# Designing a minibinder against a Spiroplasma DNA repair protein

This site on a Spiroplasma DNA repair protein mixes exposed aromatic and aliphatic side chains with acidic residues and open loops. A binder has to cover the greasy surface without leaving the neighboring polar groups buried and unpaired.

Target sequence (possibly one domain of the protein): MKVIFHIDMNSFFASCHQVANPHLQGKPLVVANSSRRAVVTTANYEARQLGINSSMPLYKAKEICHHLEIVKQDFDLYVDFAQKLFDFNW

Starting binder, a helical minibinder of 93 residues: HMSKKELARKAFRTLVIIAMVYNMAKQAETEEAKEVYEEEIEQLKKRLRELVRELKRMAGDDDDDDADFLLLGNPENYKAFLQFMEFLKRLAQ

Predicted complex (target, then binder):
């Protein structure tokens, strides 16, 4: 259980999306939260090479790369992966 | 209309999500990002309170004393997390 508190969320979220949708591999990709002031949660390698970083406001990332692949945070997906990896007793 | 087991599962998943977002807030590189994550945590806590209230109603558990304890905003408290998980399991049976 302590593993949840120590997961590197930047690596985990993007990996979940790329496993679920392999067509996202090799493209500039960000995971963004769904709030009114959306920020980049994770930027993959290709996006980081363009100067897009975590914590960056989403609107700035879009200005840097008009063809940026943007996926919204999908916590149901992340919890499903975490349950399989960490064997929560539910 | 959800069963007690489905409600308890959703409540547990919401608690896990709160822990994930709390971790993101701790790692946020800007104050703006931290504020966004903290706002999301507050919305998730509100959702968790609603789920637990409904689960208690369905389970016949009208003891309100546990609700404030179970809605703690500190996901680093591993002991409280485990107690909440066991509480949800009990209600879902």

None of these binders was made or assayed; all structures and binding effects are computed. A script chose the changes, always in the binder, and each trial was compared with the baseline, the best design up to that point.

## Trial 1: M20L and E40N

Met20, in binder helix 1, lay against target Met9, Phe75, Tyr78 and Val79, while Glu40, in helix 2, hydrogen-bonded to target Gln73. Predicted binding was reduced, and the variant had no reliable placement. Either shorter side chain may have fallen short of its partners.

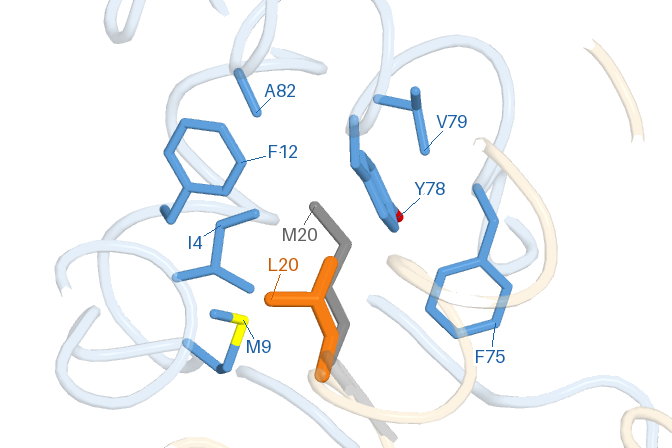
M20L near target Met9, Phe75, Tyr78 and Val79, with the old side chain gray, the new one orange and target residues blue. Dashes in these pictures mark polar contacts in a single prediction; a bond that most other predictions lack is treated as absent in the text.

## Trial 2: I17L

Ile17, in helix 1, rested on target Phe75 and Val79. Moving its branch point was computed to be unfavorable. No dependable binding mode emerged, so the contacts do not explain the loss.

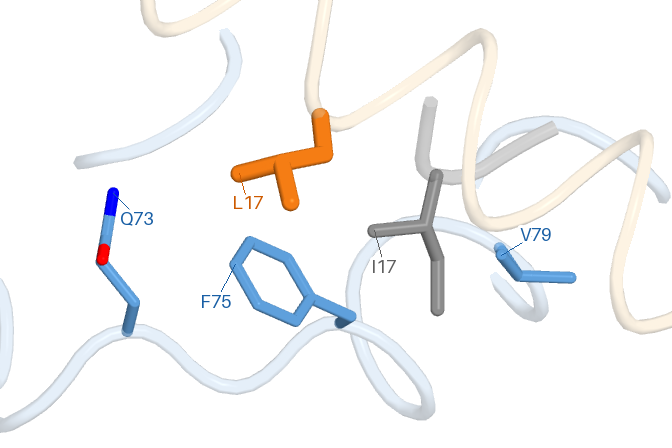
I17L beside target Gln73, Phe75 and Val79.

## Trial 3: Q27M and E40V

Gln27, in helix 1, grazed the target loop from Ile7 to Asn10, and Glu40 bonded to target Gln73. The pair was predicted to impair binding and left the placement uncertain. Neither new side chain can replace those polar groups, which may have been the cost.

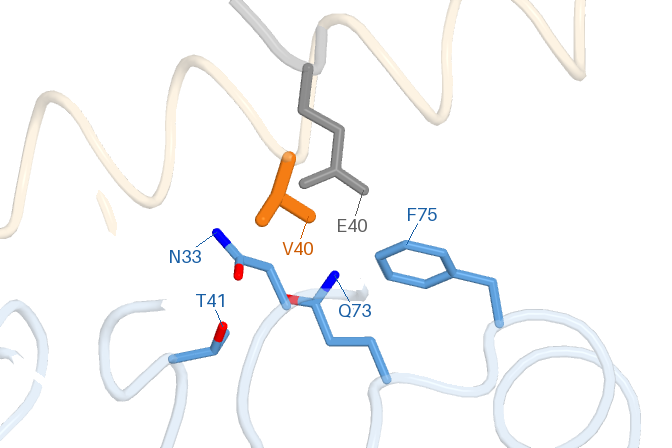
E40V near target Thr41, Gln73 and Phe75.

## Trial 4: F12Q

Phe12, in helix 1, leaned on target Phe88 and Trp90. Predicted binding was improved, and this became the baseline. Gln12 only brushed Trp90, which exchanged its contacts with binder Ala8 and Arg9 for one with Arg13. Binder Pro75 and Leu82 reached target Phe5 and Met1, respectively. Removing the ring may have let the binder settle more comfortably.

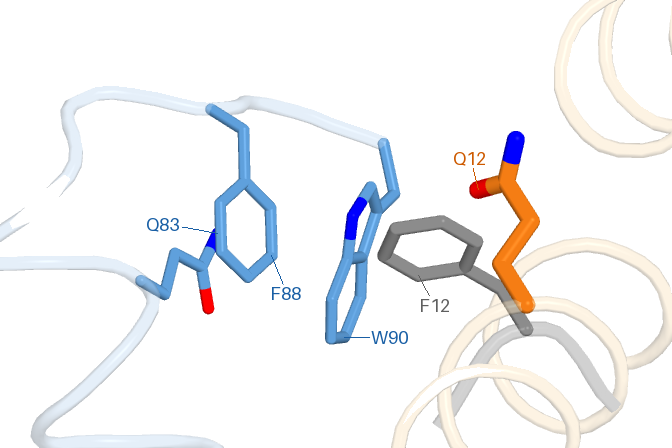
F12Q beside target Gln83, Phe88 and Trp90.

## Trial 5: Q12M and R13L

Gln12 skimmed target Trp90. Its neighbor Arg13 formed salt bridges with target Asp76 and Asp80, bonded to the Asp76 backbone and touched Val79 and Trp90. Predicted binding was greatly reduced, with no trustworthy pose. Losing the charge pairs is the likeliest cause, although Met12 was not tested separately.

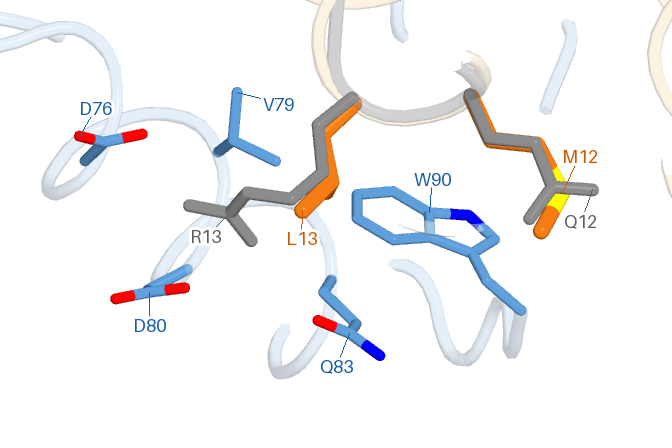
R13L and Q12M near target Asp76, Asp80 and Trp90.

## Trial 6: P75F

Pro75, in a binder loop, sat against target Phe5. Predicted binding was essentially unchanged, so proline stayed. The new ring hardly met Phe5, while binder Val36 and Tyr37 picked up target Val39. These small differences may have canceled.

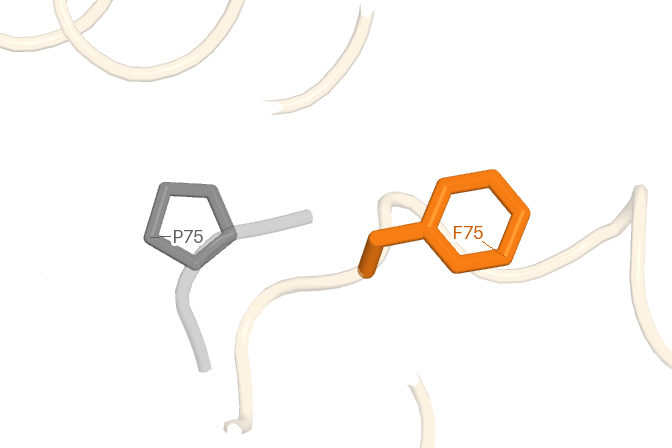
P75F in the binder, with no target residue close enough to be drawn.

## Trial 7: M24L and E29S

Met24, in helix 1, contacted target Met9, Phe13, Thr41 and Phe75; Glu29, in the following loop, bonded through its backbone to target Ser55. The combination was computed to be favorable and was carried forward. Leu24 kept all those partners except Phe75, and Ser29 added a side-chain hydrogen bond to Ser55. That bond or leucine's lower flexibility may have helped, despite binder Asn23 and Pro75 losing target Phe5.

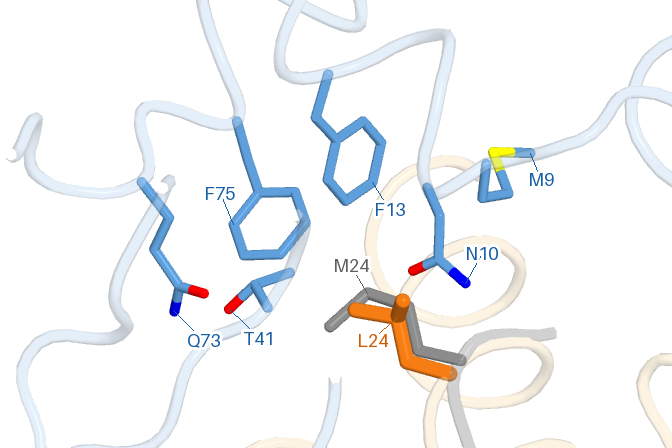
M24L among target Met9, Phe13, Thr41 and Phe75.

## Trial 8: A19V, S29K and L44F

Ala19, in helix 1, touched target Phe5, Ser29 bonded to target Ser55, and Leu44, in helix 2, had no lasting partner on the target. Together the changes were predicted to improve binding and joined the baseline. Val19 stayed on Phe5, Lys29 kept the backbone bond and lay along Ser55, and Phe44 reached target Phe75. Extra nonpolar coverage plausibly helped, but no single change can be credited.

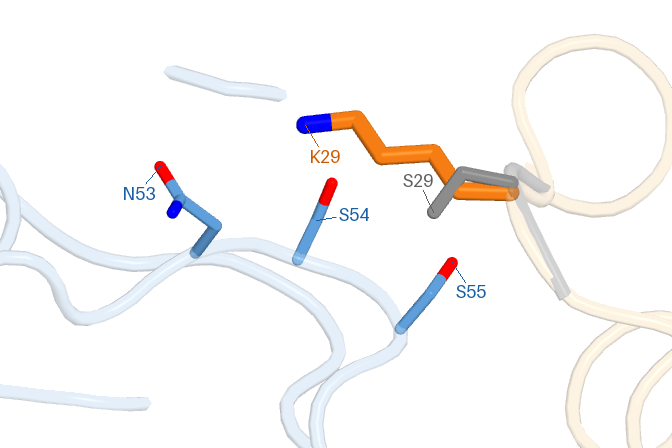
S29K beside target Asn53, Ser54 and Ser55.

## Trial 9: N23K

Asn23, in helix 1, bonded to the backbone of target Ile4 and touched Met9. Predicted binding was sharply reduced. The binder adopted another pose, with Lys23 bonding to target Asn10 and the Met9 backbone. With these neighbors, the longer side chain apparently did not support the earlier arrangement.

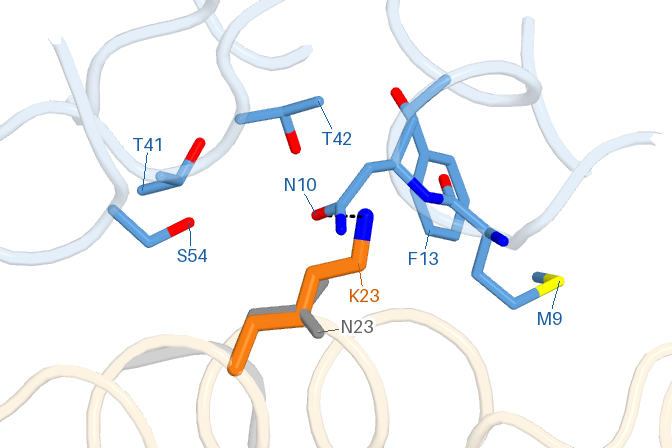
N23K near target Met9, Asn10 and Phe13.

## Trial 10: R13S, M20Y and T30I

Arg13 held the target's two aspartates, Met20 sat in the hydrophobic patch around target Phe75, and loop residue Thr30 grazed target Ser55. The set was computed to be strongly unfavorable. In a shifted pose, Ser13 made no salt bridges, Tyr20 bonded to the target Met9 backbone and left Phe75, and Ile30 met target Pro57. The new contacts probably could not replace the lost charge pairs and central packing.

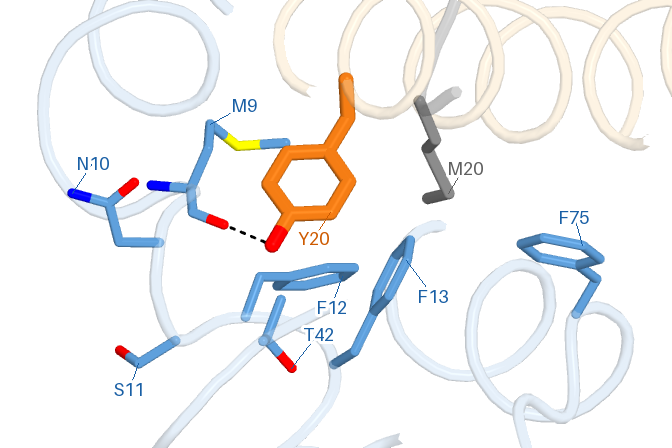
M20Y near target Met9, Phe13, Thr42 and Phe75.

## Trial 11: E40Y and Y78V

Glu40 bonded to target Gln73, and binder Tyr78, in helix 4, covered target Met1, Lys2 and Phe5. This pair was predicted to impair binding severely. Tyr40 gained target Phe13, Thr41 and Phe75, but Val78 held nothing consistently, and the shifted binder lost Arg13's hold on target Asp76. A local gain seems to have been outweighed by losses elsewhere.

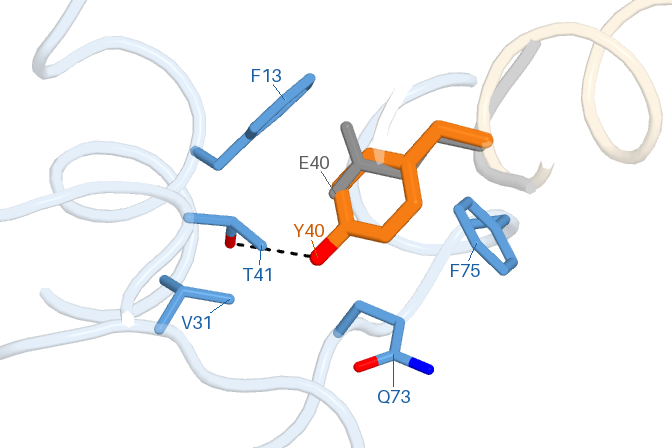
E40Y among target Phe13, Thr41, Gln73 and Phe75.

## Trial 12: R13L, N23D and E76L

Arg13 paired with the target aspartates, Asn23 bonded to the target Ile4 backbone, and binder loop residue Glu76 brushed target Phe5. Predicted binding was much reduced, and the pose changed. Leu13 lay on target Val79, Ala82 and Gln83, while Asp23 and Leu76 lacked stable partners. Neither Leu13 nor Asp23 has a side-chain hydrogen-bond donor, which may explain the loss.

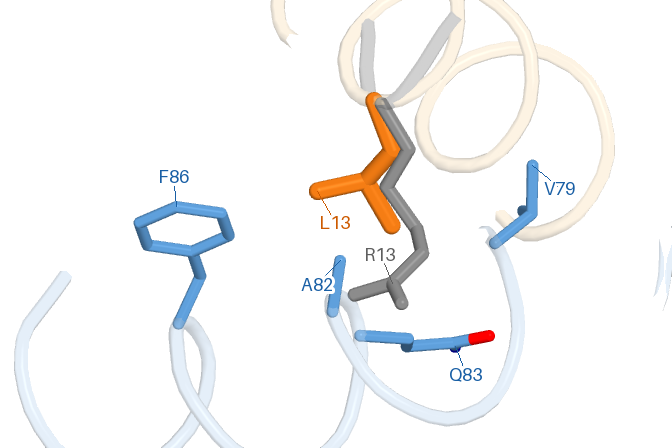
R13L beside target Val79, Ala82 and Gln83.

## Trial 13: Q12N, L24A and K29E

Gln12 now rested on target Trp90, Leu24 on target Met9, Phe13 and Thr41, and Lys29 on target Ser55. The three changes were computed to be highly unfavorable. As the binder shifted, Asn12 scarcely reached Trp90, Ala24 kept only Met9, and Glu29 let go of Ser55. Thinner packing at several points probably loosened the interface.

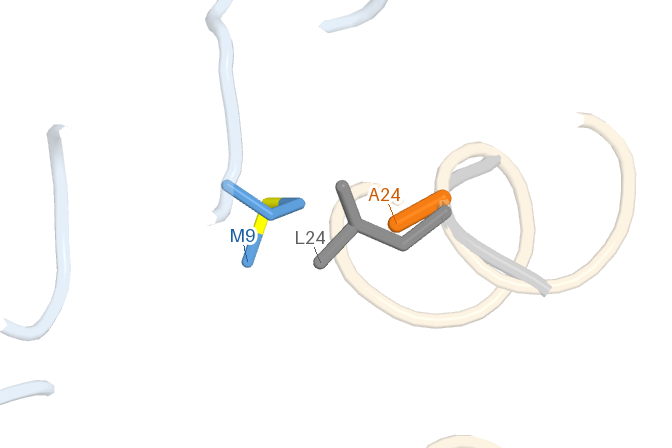
L24A beside target Met9.

## Trial 14: I17K, M20F and N23K

Ile17 lay on target Phe75 and Val79, Met20 occupied the hydrophobic patch, and Asn23 bonded to the target Ile4 backbone. Predicted binding was improved, and all three changes entered the baseline.

Lys17 kept isoleucine's partners and added a salt bridge to target Asp76. Phe20 extended methionine's contacts to target Ile7 and Phe12. Lys23 bonded to the backbone of target Phe5 and Ile7, and binder Gln27 bonded to target Asn10. Since N23K alone was damaging in trial 9, its companions may have steadied a pose that accommodated it.

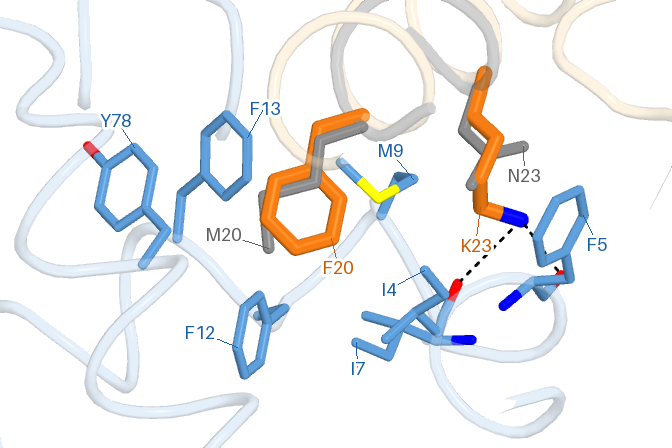
M20F and N23K among target Phe5, Ile7, Met9, Phe12 and Phe13.

## Trial 15: F20Y, V21L and Y78E

Phe20 filled the patch, Val21 touched target Phe75, and binder Tyr78 covered the target's N-terminus and bonded to its Lys2 backbone. The variant was predicted to impair binding. In a different pose, Tyr20 bonded to target Thr41 and Gln73, Leu21 lost contact, and Glu78 touched only target Ile7. As in trial 10, the hydroxyl may have drawn the ring toward polar partners, though the other changes could equally be responsible.

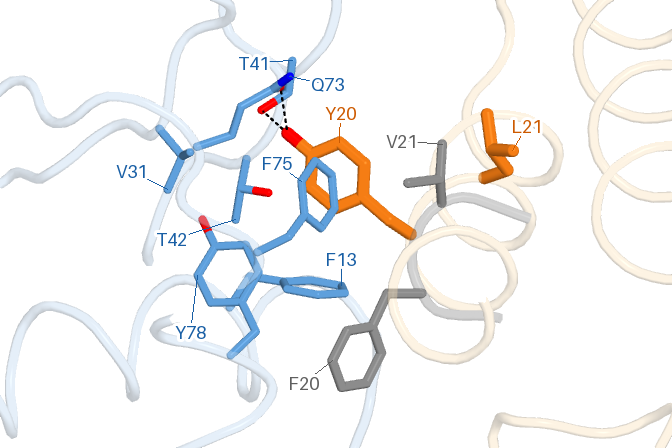
F20Y and V21L near target Phe13, Thr41, Gln73 and Phe75.

## Trial 16: Y37M, E40M and Y78G

In helix 2, Tyr37 rested on target Thr41 and Glu40 bonded to target Gln73; binder Tyr78 covered the target's N-terminus. Predicted binding was greatly reduced. The binder sat differently, neither methionine held a partner, and Gly78 just skimmed target Ile7 and Met9. Support from both helices was probably lost at once.

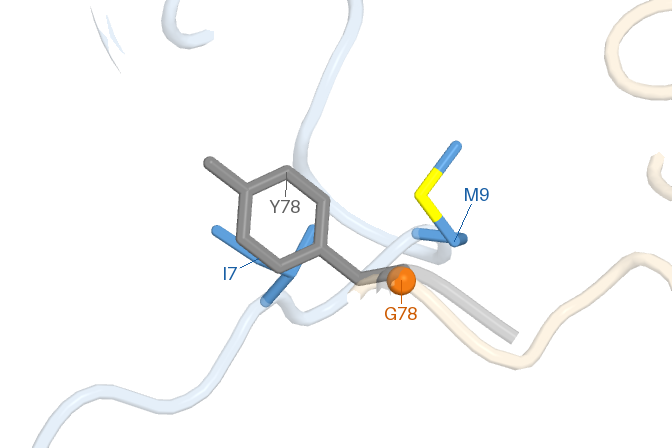
Y78G near target Ile7 and Met9.

## Trial 17: V16I

Val16, in helix 1, contacted target Ile4, Val79 and Trp90. Predicted binding was about the same, and valine was retained. Ile16 kept Ile4 and Val79 but not Trp90, so the added carbon apparently offered no net benefit.

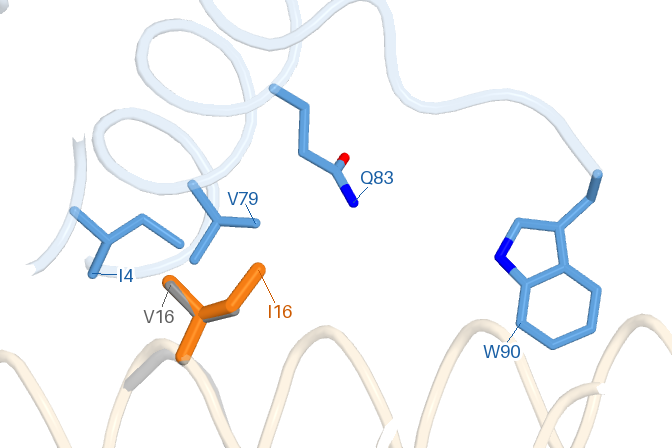
V16I among target Ile4, Val79 and Trp90.

## The resulting design

The best design came from trial 14 and carried F12Q, I17K, A19V, M20F, N23K, M24L, E29K and L44F. Its interface was modelled with confidence, and its predicted binding was greatly improved over the start.

Final sequence: HMSKKELARKAQRTLVKIVFVYKLAKQAKTEEAKEVYEEEIEQFKKRLRELVRELKRMAGDDDDDDADFLLLGNPENYKAFLQFMEFLKRLAQ

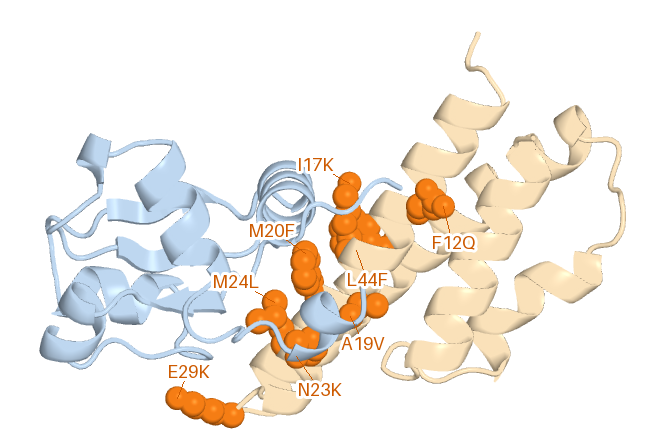
The final complex, with the target pale blue, the binder pale orange and side chains that differ from the start as orange spheres.

## What this target wants

The predictions favor a hydrophobic center on helix 1, with Phe20 and Leu24 covering the patch around target Met9 and Phe13, and Phe44 of helix 2 joining at target Phe75. Beside it, they favor long cations: binder Arg13 for target Asp76 and Asp80, and Lys17 for Asp76. Binder Lys23 suited the target's backbone only alongside Lys17 and Phe20.

At the edges, they favor binder Tyr78 over the target's N-terminus, Glu40 at target Gln73, Lys29 along target Ser55, and glutamine rather than phenylalanine at binder position 12.

They argue against replacing binder Arg13, Glu40 or Tyr78, placing leucine or tyrosine at position 20, or shrinking position 24 to alanine, although each was tried only with other changes. Leucine at position 17 was unfavorable on its own. Above all, the predictions favor new contacts that preserve the pose, since every variant that moved it fared worse.